The target was a bacterial CENP-V/GFA domain-containing protein.

Target sequence: MTKHSASCACGALRVRLEAQPLRISLCHCEACKKRTGSAFGVAVFFDRSAAEISGPSQTFERIGESGKQIVFHFCPACGSTVFWYPEMRPDRIALALGAFGDDSGLAPEQAVHKEQQVPWVRIDLP

Starting antibody Fv: VH: QVQLVQSGAEVVKPGASVKVSCKASGYTFTPAFIHWVRQAPGQGLEWIGSIFPKVGWTNYAQKFQGRATLTVDTSISTAYMELSRLRSDDTAVYYCTRQDLDLGFVLDVWGKGTTVTVSS VL: DIVMTQTPLSLSVTPGQPASISCKSSQSFDTPEALQKFSWYLQKPGQSPQSLIYKVSNRLSGVPDRFSGSGSGTDFTLKISRVEAEDVGVYYCGQGLDLTRTFGSGTKVEIK

Structure prediction before any mutation:
Amino acid sequence: MTKHSASCACGALRVRLEAQPLRISLCHCEACKKRTGSAFGVAVFFDRSAAEISGPSQTFERIGESGKQIVFHFCPACGSTVFWYPEMRPDRIALALGAFGDDSGLAPEQAVHKEQQVPWVRIDLP
Amino acid sequence: QVQLVQSGAEVVKPGASVKVSCKASGYTFTPAFIHWVRQAPGQGLEWIGSIFPKVGWTNYAQKFQGRATLTVDTSISTAYMELSRLRSDDTAVYYCTRQDLDLGFVLDVWGKGTTVTVSS
Amino acid sequence: DIVMTQTPLSLSVTPGQPASISCKSSQSFDTPEALQKFSWYLQKPGQSPQSLIYKVSNRLSGVPDRFSGSGSGTDFTLKISRVEAEDVGVYYCGQGLDLTRTFGSGTKVEIK
């Protein structure tokens, strides 16, 4: 039985998952870079029904490339974005890779929006 | 045994403040929320607010914003609720209760309550 | 504020007969994660509240299987298949959808 645990930095907002990830994607788009304050974002996707969410969250909404709304959930106590619901996939939940901690064993298997990759970044994917 | 042990009954005058304590035992204190809920005589349950002891983050019902103050002393696993500018309609039993994040949003353990009587 | 409306306000039951309590929310629990934020509580006479049901339908440890919860959207139900004397008290639904908590007004269950 595979169990995963993700949380915000302070631990107040957390998600437990008893499932395998469906996909782990690295995104080079501007929105993901600005959202994370980093050179790229990494999302871990699960079946939405597998997620057990506890603790407080606040939301931030934006329109994605498909024209549909993306709703990001962040911890009001510490500001960490932990999960969101991908556009066009109402049955899925996306989690920030960093929320799982260093020992999760989770790694991206694909990258998207490679044309927006910061020039000094090197990413070795299978 | 998970327990929440509350301080004893209080009789106070209008305009005063009261501070109720809630000592936790039988579990790891800091990563679980403490909530405060009151019940006026013959009435239902009214949520006052919550605190996350690990970082001291608080959230209050709008009705109590500015009058209620939730604090913790993590060295003794104790939560406190202070209510200022008391009125006669603040007469109630005040409960502390725990949210174990493993059970989602349920308030799973309750103290026995502290009766606060506001009397002129 | 999210309002939780319970019906009936009072219920008088012959021992061994079923009981059903309704809770309606002013805001929809329209996602799986939202449903995880709905709970039921019992306050027996002279006692503090105790939790009965978490995440709509899950019984807490020690809660008899005659208690069952169900619902989705705005409508939730607690059923007691055979009411016993120890089930008397006031039942409350509770929500955690936003950063706050609200409870239903309560349903008093008593034995005829």

All structures and effects on binding described here were predicted by computation, not measured.

## Heavy W57F

Predicted binding was unchanged by heavy W57F in CDR-H2 (each chain is numbered sequentially). The tryptophan had rested on target Pro56, Pro76 and Ala77. The smaller phenylalanine reached only the last two, which apparently sufficed. The starting design remained the template.

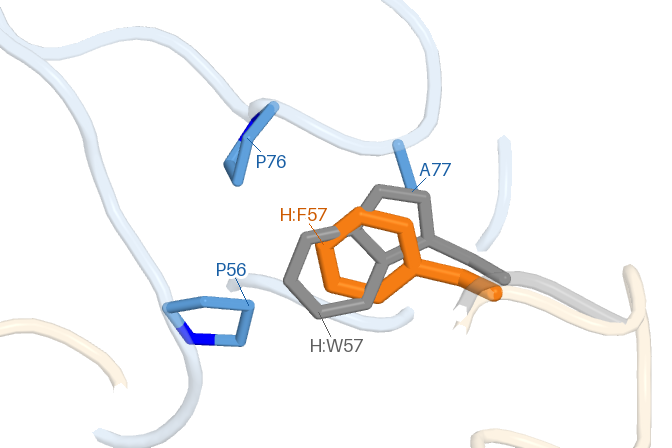
Heavy W57F beside target Pro56, Pro76 and Ala77, with the old side chain gray, the new one orange and target residues blue. Here and below, any dashes link polar atoms that lie close in one sampled model; the discussion ignores those that don't recur across predictions.

## Heavy V55W

Heavy V55W, also in CDR-H2, was predicted to impair binding severely. Valine had packed against target Cys10, whereas the mutant could not be placed reliably on the target. The indole was probably too bulky for this spot.

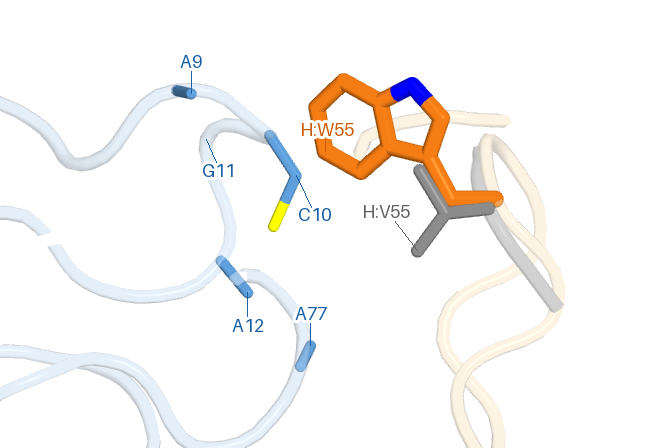
Heavy V55W overlaid on the template's pose, near target Ala9 to Ala12 and Ala77.

## Heavy F33H

The CDR-H1 swap heavy F33H was computed to be strongly unfavorable. Phenylalanine had covered target Ala12 and Pro56, and no dependable binding mode emerged with histidine. A smaller, more polar ring may have been a poor match for these nonpolar side chains.

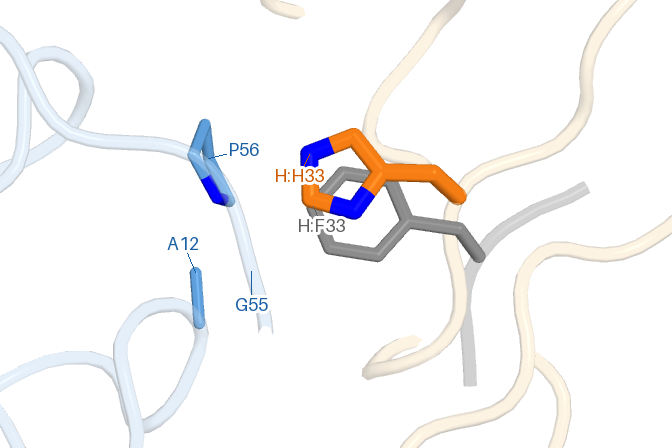
Heavy F33H with target Ala12, Gly55 and Pro56.

## Light E33Y

Light E33Y in CDR-L1 left predicted binding about the same. Glutamate had formed a salt bridge with target Arg48, hydrogen-bonded to Tyr85 and packed against Ile53 and Tyr85. Tyrosine instead lay against target Ile53 and Phe83, with hydrogen bonds to Ser57 and the backbones of Gly55 and Ser57.

Elsewhere, heavy Phe105 gained a contact with target Pro56, while heavy Phe52, Trp57 and Leu101 lost their packing against target Gly11, Pro56 and Ser54, respectively. Gains and losses may have cancelled, and the template kept glutamate.

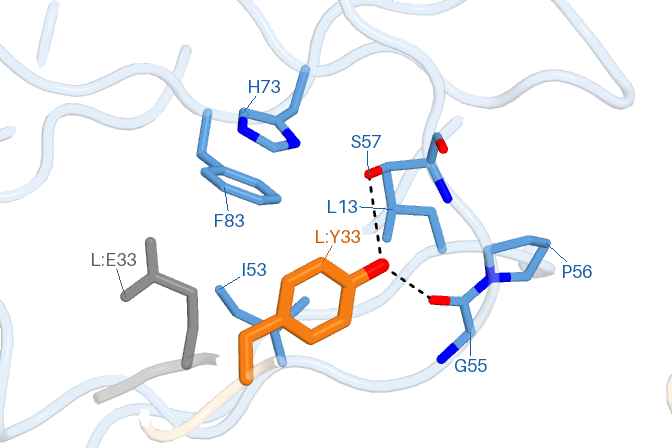
Light E33Y among target residues including Ile53, Gly55, Ser57 and Phe83.

## Heavy F52L

Predicted binding was greatly reduced by heavy F52L in CDR-H2. The phenyl ring had lain across target Cys10, Gly11 and Ala12, and the mutant's position on the target was uncertain. Leucine is also hydrophobic, so this loop seemed to need a broad, flat partner.

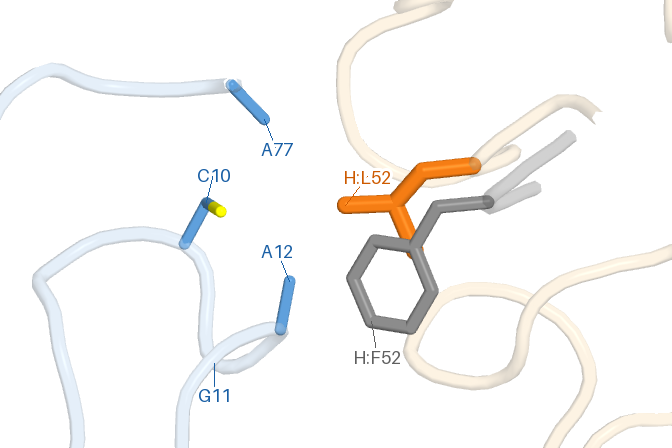
Heavy F52L with target Cys10, Gly11, Ala12 and Ala77.

## Heavy Q99V

In CDR-H3, heavy Q99V was computed to be neutral and was not kept. Glutamine had only grazed target Gly55, and valine made no consistent contact. Light Gln36 also stopped packing against target Glu52, with no evident cost.

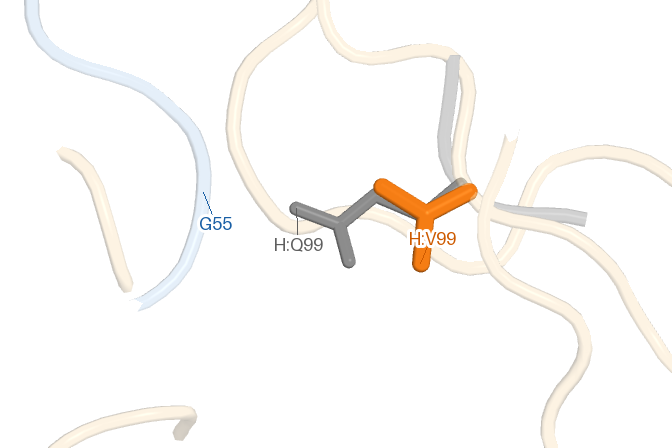
Heavy Q99V near target Gly55.

## Heavy F105Y

Heavy F105Y in CDR-H3 had no clear effect on predicted binding. Tyrosine preserved the ring's packing against target Ser54 and Gly55, reached Ile53 and added a hydrogen bond to the Gly55 backbone. That bond may only have repaid the cost of stripping water from the hydroxyl. Phenylalanine stayed in the template.

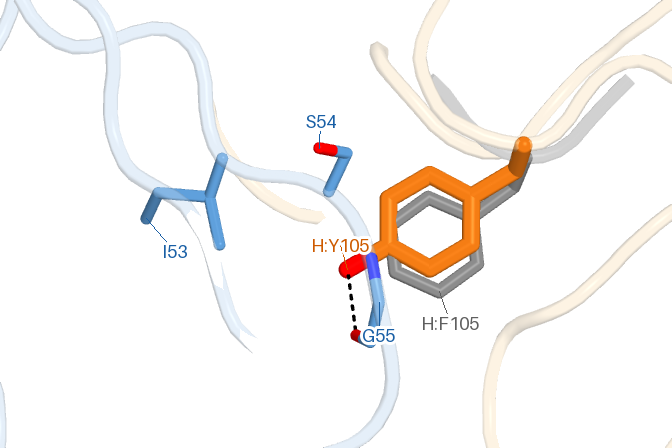
Heavy F105Y with target Ile53, Ser54 and Gly55.

## Heavy L101P

The CDR-H3 mutant heavy L101P matched the template in predicted binding and did not replace it. Side-chain packing moved from target Ser54 to Arg14, while the hydrogen bond from the binder's backbone to target Ser54 survived. The loop appeared to accommodate proline's restricted geometry.

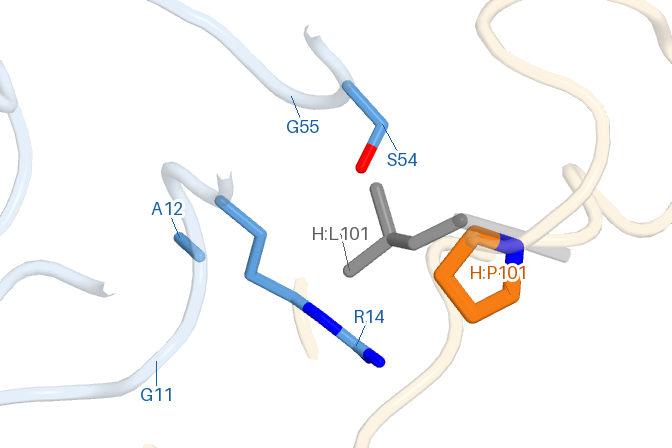
Heavy L101P with target Gly11, Ala12, Arg14, Ser54 and Gly55.

## Heavy F105I

With heavy F105I, predicted binding was essentially unchanged, and the template stood. Isoleucine lost the ring's contacts with target Ser54 and Gly55 and formed no lasting ones of its own. The contacts did not explain why this loss was tolerated.

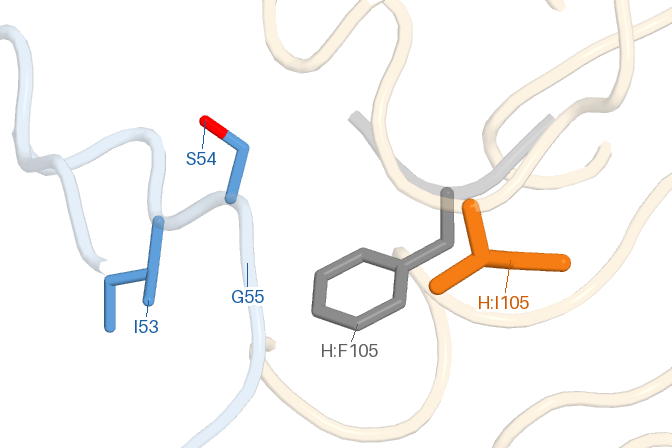
Heavy F105I beside target Ile53, Ser54 and Gly55.

## Heavy L101N

Heavy L101N was predicted to destabilize the complex markedly. Leucine had engaged target Ser54 through both side chain and backbone, but the mutant yielded no trustworthy arrangement. Since proline had been tolerated, asparagine's polarity was a likelier cause than the loss of leucine's particular shape.

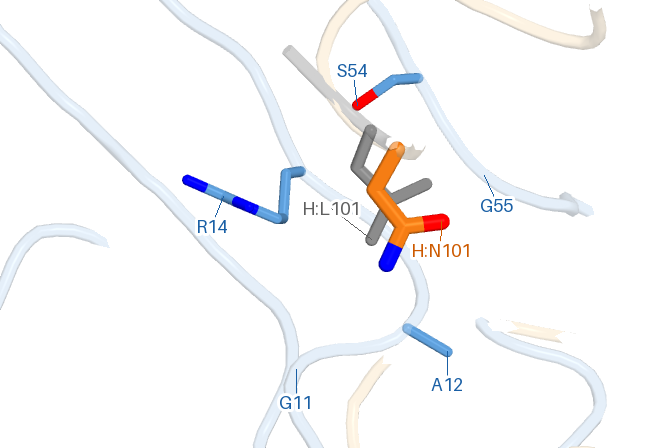
Heavy L101N with target Gly11, Ala12, Arg14, Ser54 and Gly55.

## Light L99N

Predicted binding was improved by light L99N in CDR-L3. Leucine had touched target Pro56 and Gln58. Asparagine gave up Gln58, stayed against Pro56 and formed a hydrogen bond to the target Ser57 backbone. Pairing an amide with an accessible backbone group plausibly accounted for the gain. This mutant became the template.

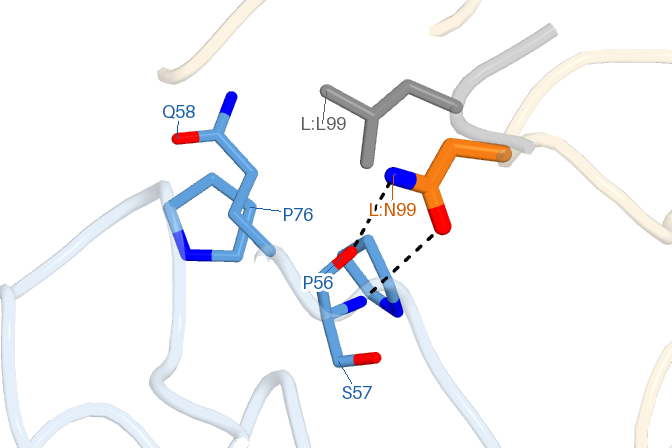
Light L99N with target Pro56, Ser57, Gln58 and Pro76.

## Heavy V55F

Heavy V55F was computed to be highly unfavorable. Valine had sat against target Cys10, and phenylalanine, like tryptophan before it, gave no reliable model of the complex. Together, the two swaps suggested that this site had no room for an aromatic ring.

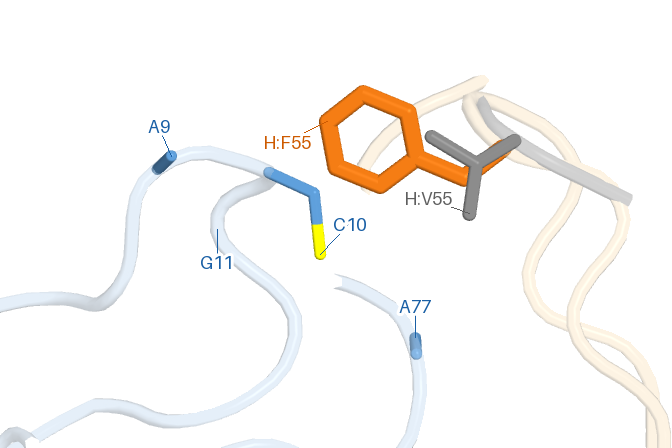
Heavy V55F overlaid on the template's pose, near target Ala9, Cys10, Gly11 and Ala77.

## Heavy D102L

The CDR-H3 swap heavy D102L was predicted to impair binding. Aspartate had made a salt bridge with target Arg14 and, through its own backbone, a hydrogen bond to target Arg16. Leucine retained only the hydrogen bond, which pointed to the missing charge pair as the cause.

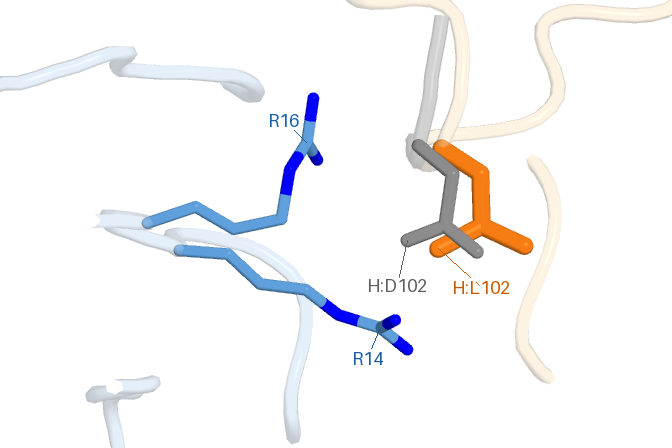
Heavy D102L with target Arg14 and Arg16.

## Heavy D102K

Reversing the charge with heavy D102K reduced predicted binding. Both the salt bridge to target Arg14 and the hydrogen bond to target Arg16 disappeared. Lysine could not replace the acid and may also have been repelled by these arginines.

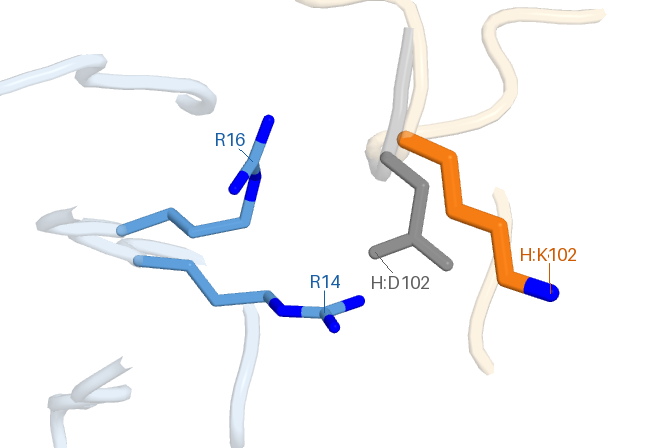
Heavy D102K beside target Arg14 and Arg16.

## Light E33D

Light E33D was computed to be neither favorable nor unfavorable. The shorter acid no longer packed against target Tyr85 but kept its hydrogen bond to that residue, the salt bridge with Arg48 and the contact with Ile53. Either carboxylate seemed able to reach these partners, and glutamate was retained.

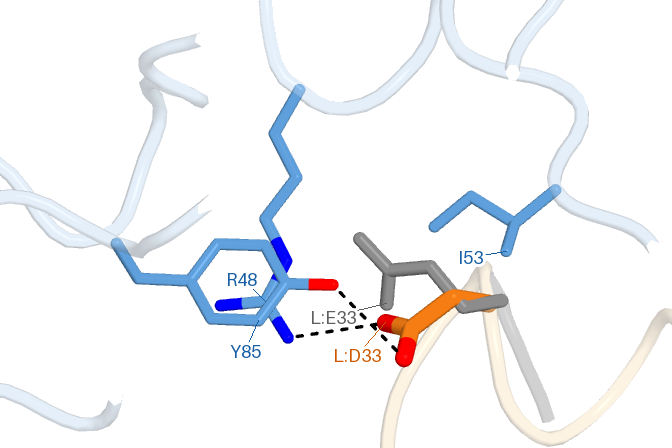
Light E33D with target Arg48, Ile53 and Tyr85.

## Heavy Q99E

Heavy Q99E was predicted to stabilize the complex. Glutamate, like glutamine, only brushed target Gly55, so direct contacts did not account for the result. Because uncharged valine had made no difference, a longer-range effect of the negative charge was one possibility. The swap joined light L99N in the template.

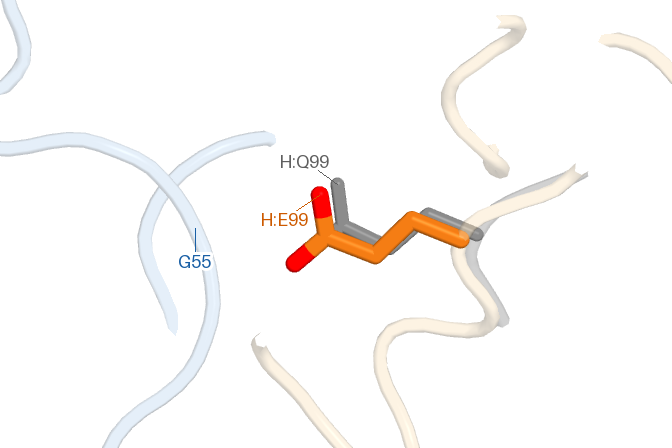
Heavy Q99E near target Gly55.

## Heavy F105L

Predicted binding was reduced by heavy F105L. In this template, phenylalanine lay along target Ile53, Ser54 and Gly55, and leucine held none of these contacts. Lost packing was an incomplete explanation, since isoleucine had also lost contact without penalty. The ring may have mattered more in the newer template, where it also reached Ile53, or the two aliphatic side chains may have fitted the loop differently.

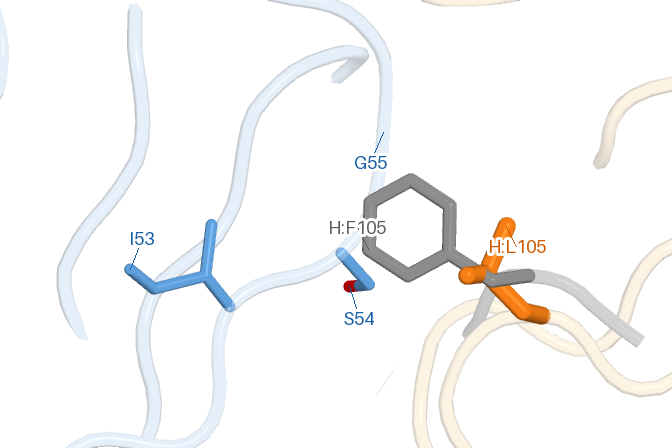
Heavy F105L with target Ile53, Ser54 and Gly55.

## Final design

The best design carried light L99N and heavy Q99E. Its predicted binding was greatly improved over the start, and its interface was modelled with confidence.

Final sequence: VH: QVQLVQSGAEVVKPGASVKVSCKASGYTFTPAFIHWVRQAPGQGLEWIGSIFPKVGWTNYAQKFQGRATLTVDTSISTAYMELSRLRSDDTAVYYCTREDLDLGFVLDVWGKGTTVTVSS VL: DIVMTQTPLSLSVTPGQPASISCKSSQSFDTPEALQKFSWYLQKPGQSPQSLIYKVSNRLSGVPDRFSGSGSGTDFTLKISRVEAEDVGVYYCGQGLDNTRTFGSGTKVEIK

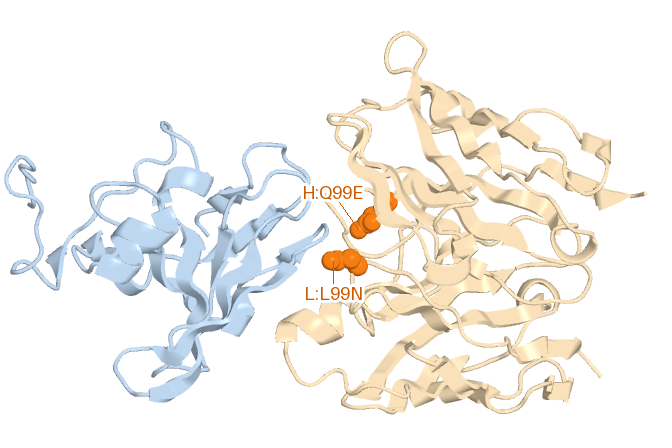
The final complex, with the target pale blue, the binder pale orange and the side chains changed by light L99N and heavy Q99E as orange spheres.

## What the target wants from a binder

The predictions favored a closely fitted nonpolar core over target Cys10 to Ala12 and Ser54 to Pro56: phenylalanine at heavy 33 and 52, compact valine at heavy 55, and leucine or proline at heavy 101. Either tryptophan or phenylalanine served at heavy 57, and an aromatic ring was the safer choice at heavy 105.

Around this core, they favored an acid at heavy 102 facing target Arg14, asparagine at light 99 for the target Ser57 backbone and, for less clear reasons, glutamate at heavy 99. Light 33 accepted either acid opposite target Arg48, or tyrosine with different contacts. Heavy Lys54 and light Gln36 hydrogen-bonded to the target backbone, and light Lys55 paired with target Glu52, but none of these was varied.

The changes to avoid most, by predicted binding, were bulky rings at heavy 55, leucine at heavy 52, histidine at heavy 33 and asparagine at heavy 101. Removing or reversing the charge at heavy 102, or placing leucine at heavy 105, carried a smaller but clear predicted cost.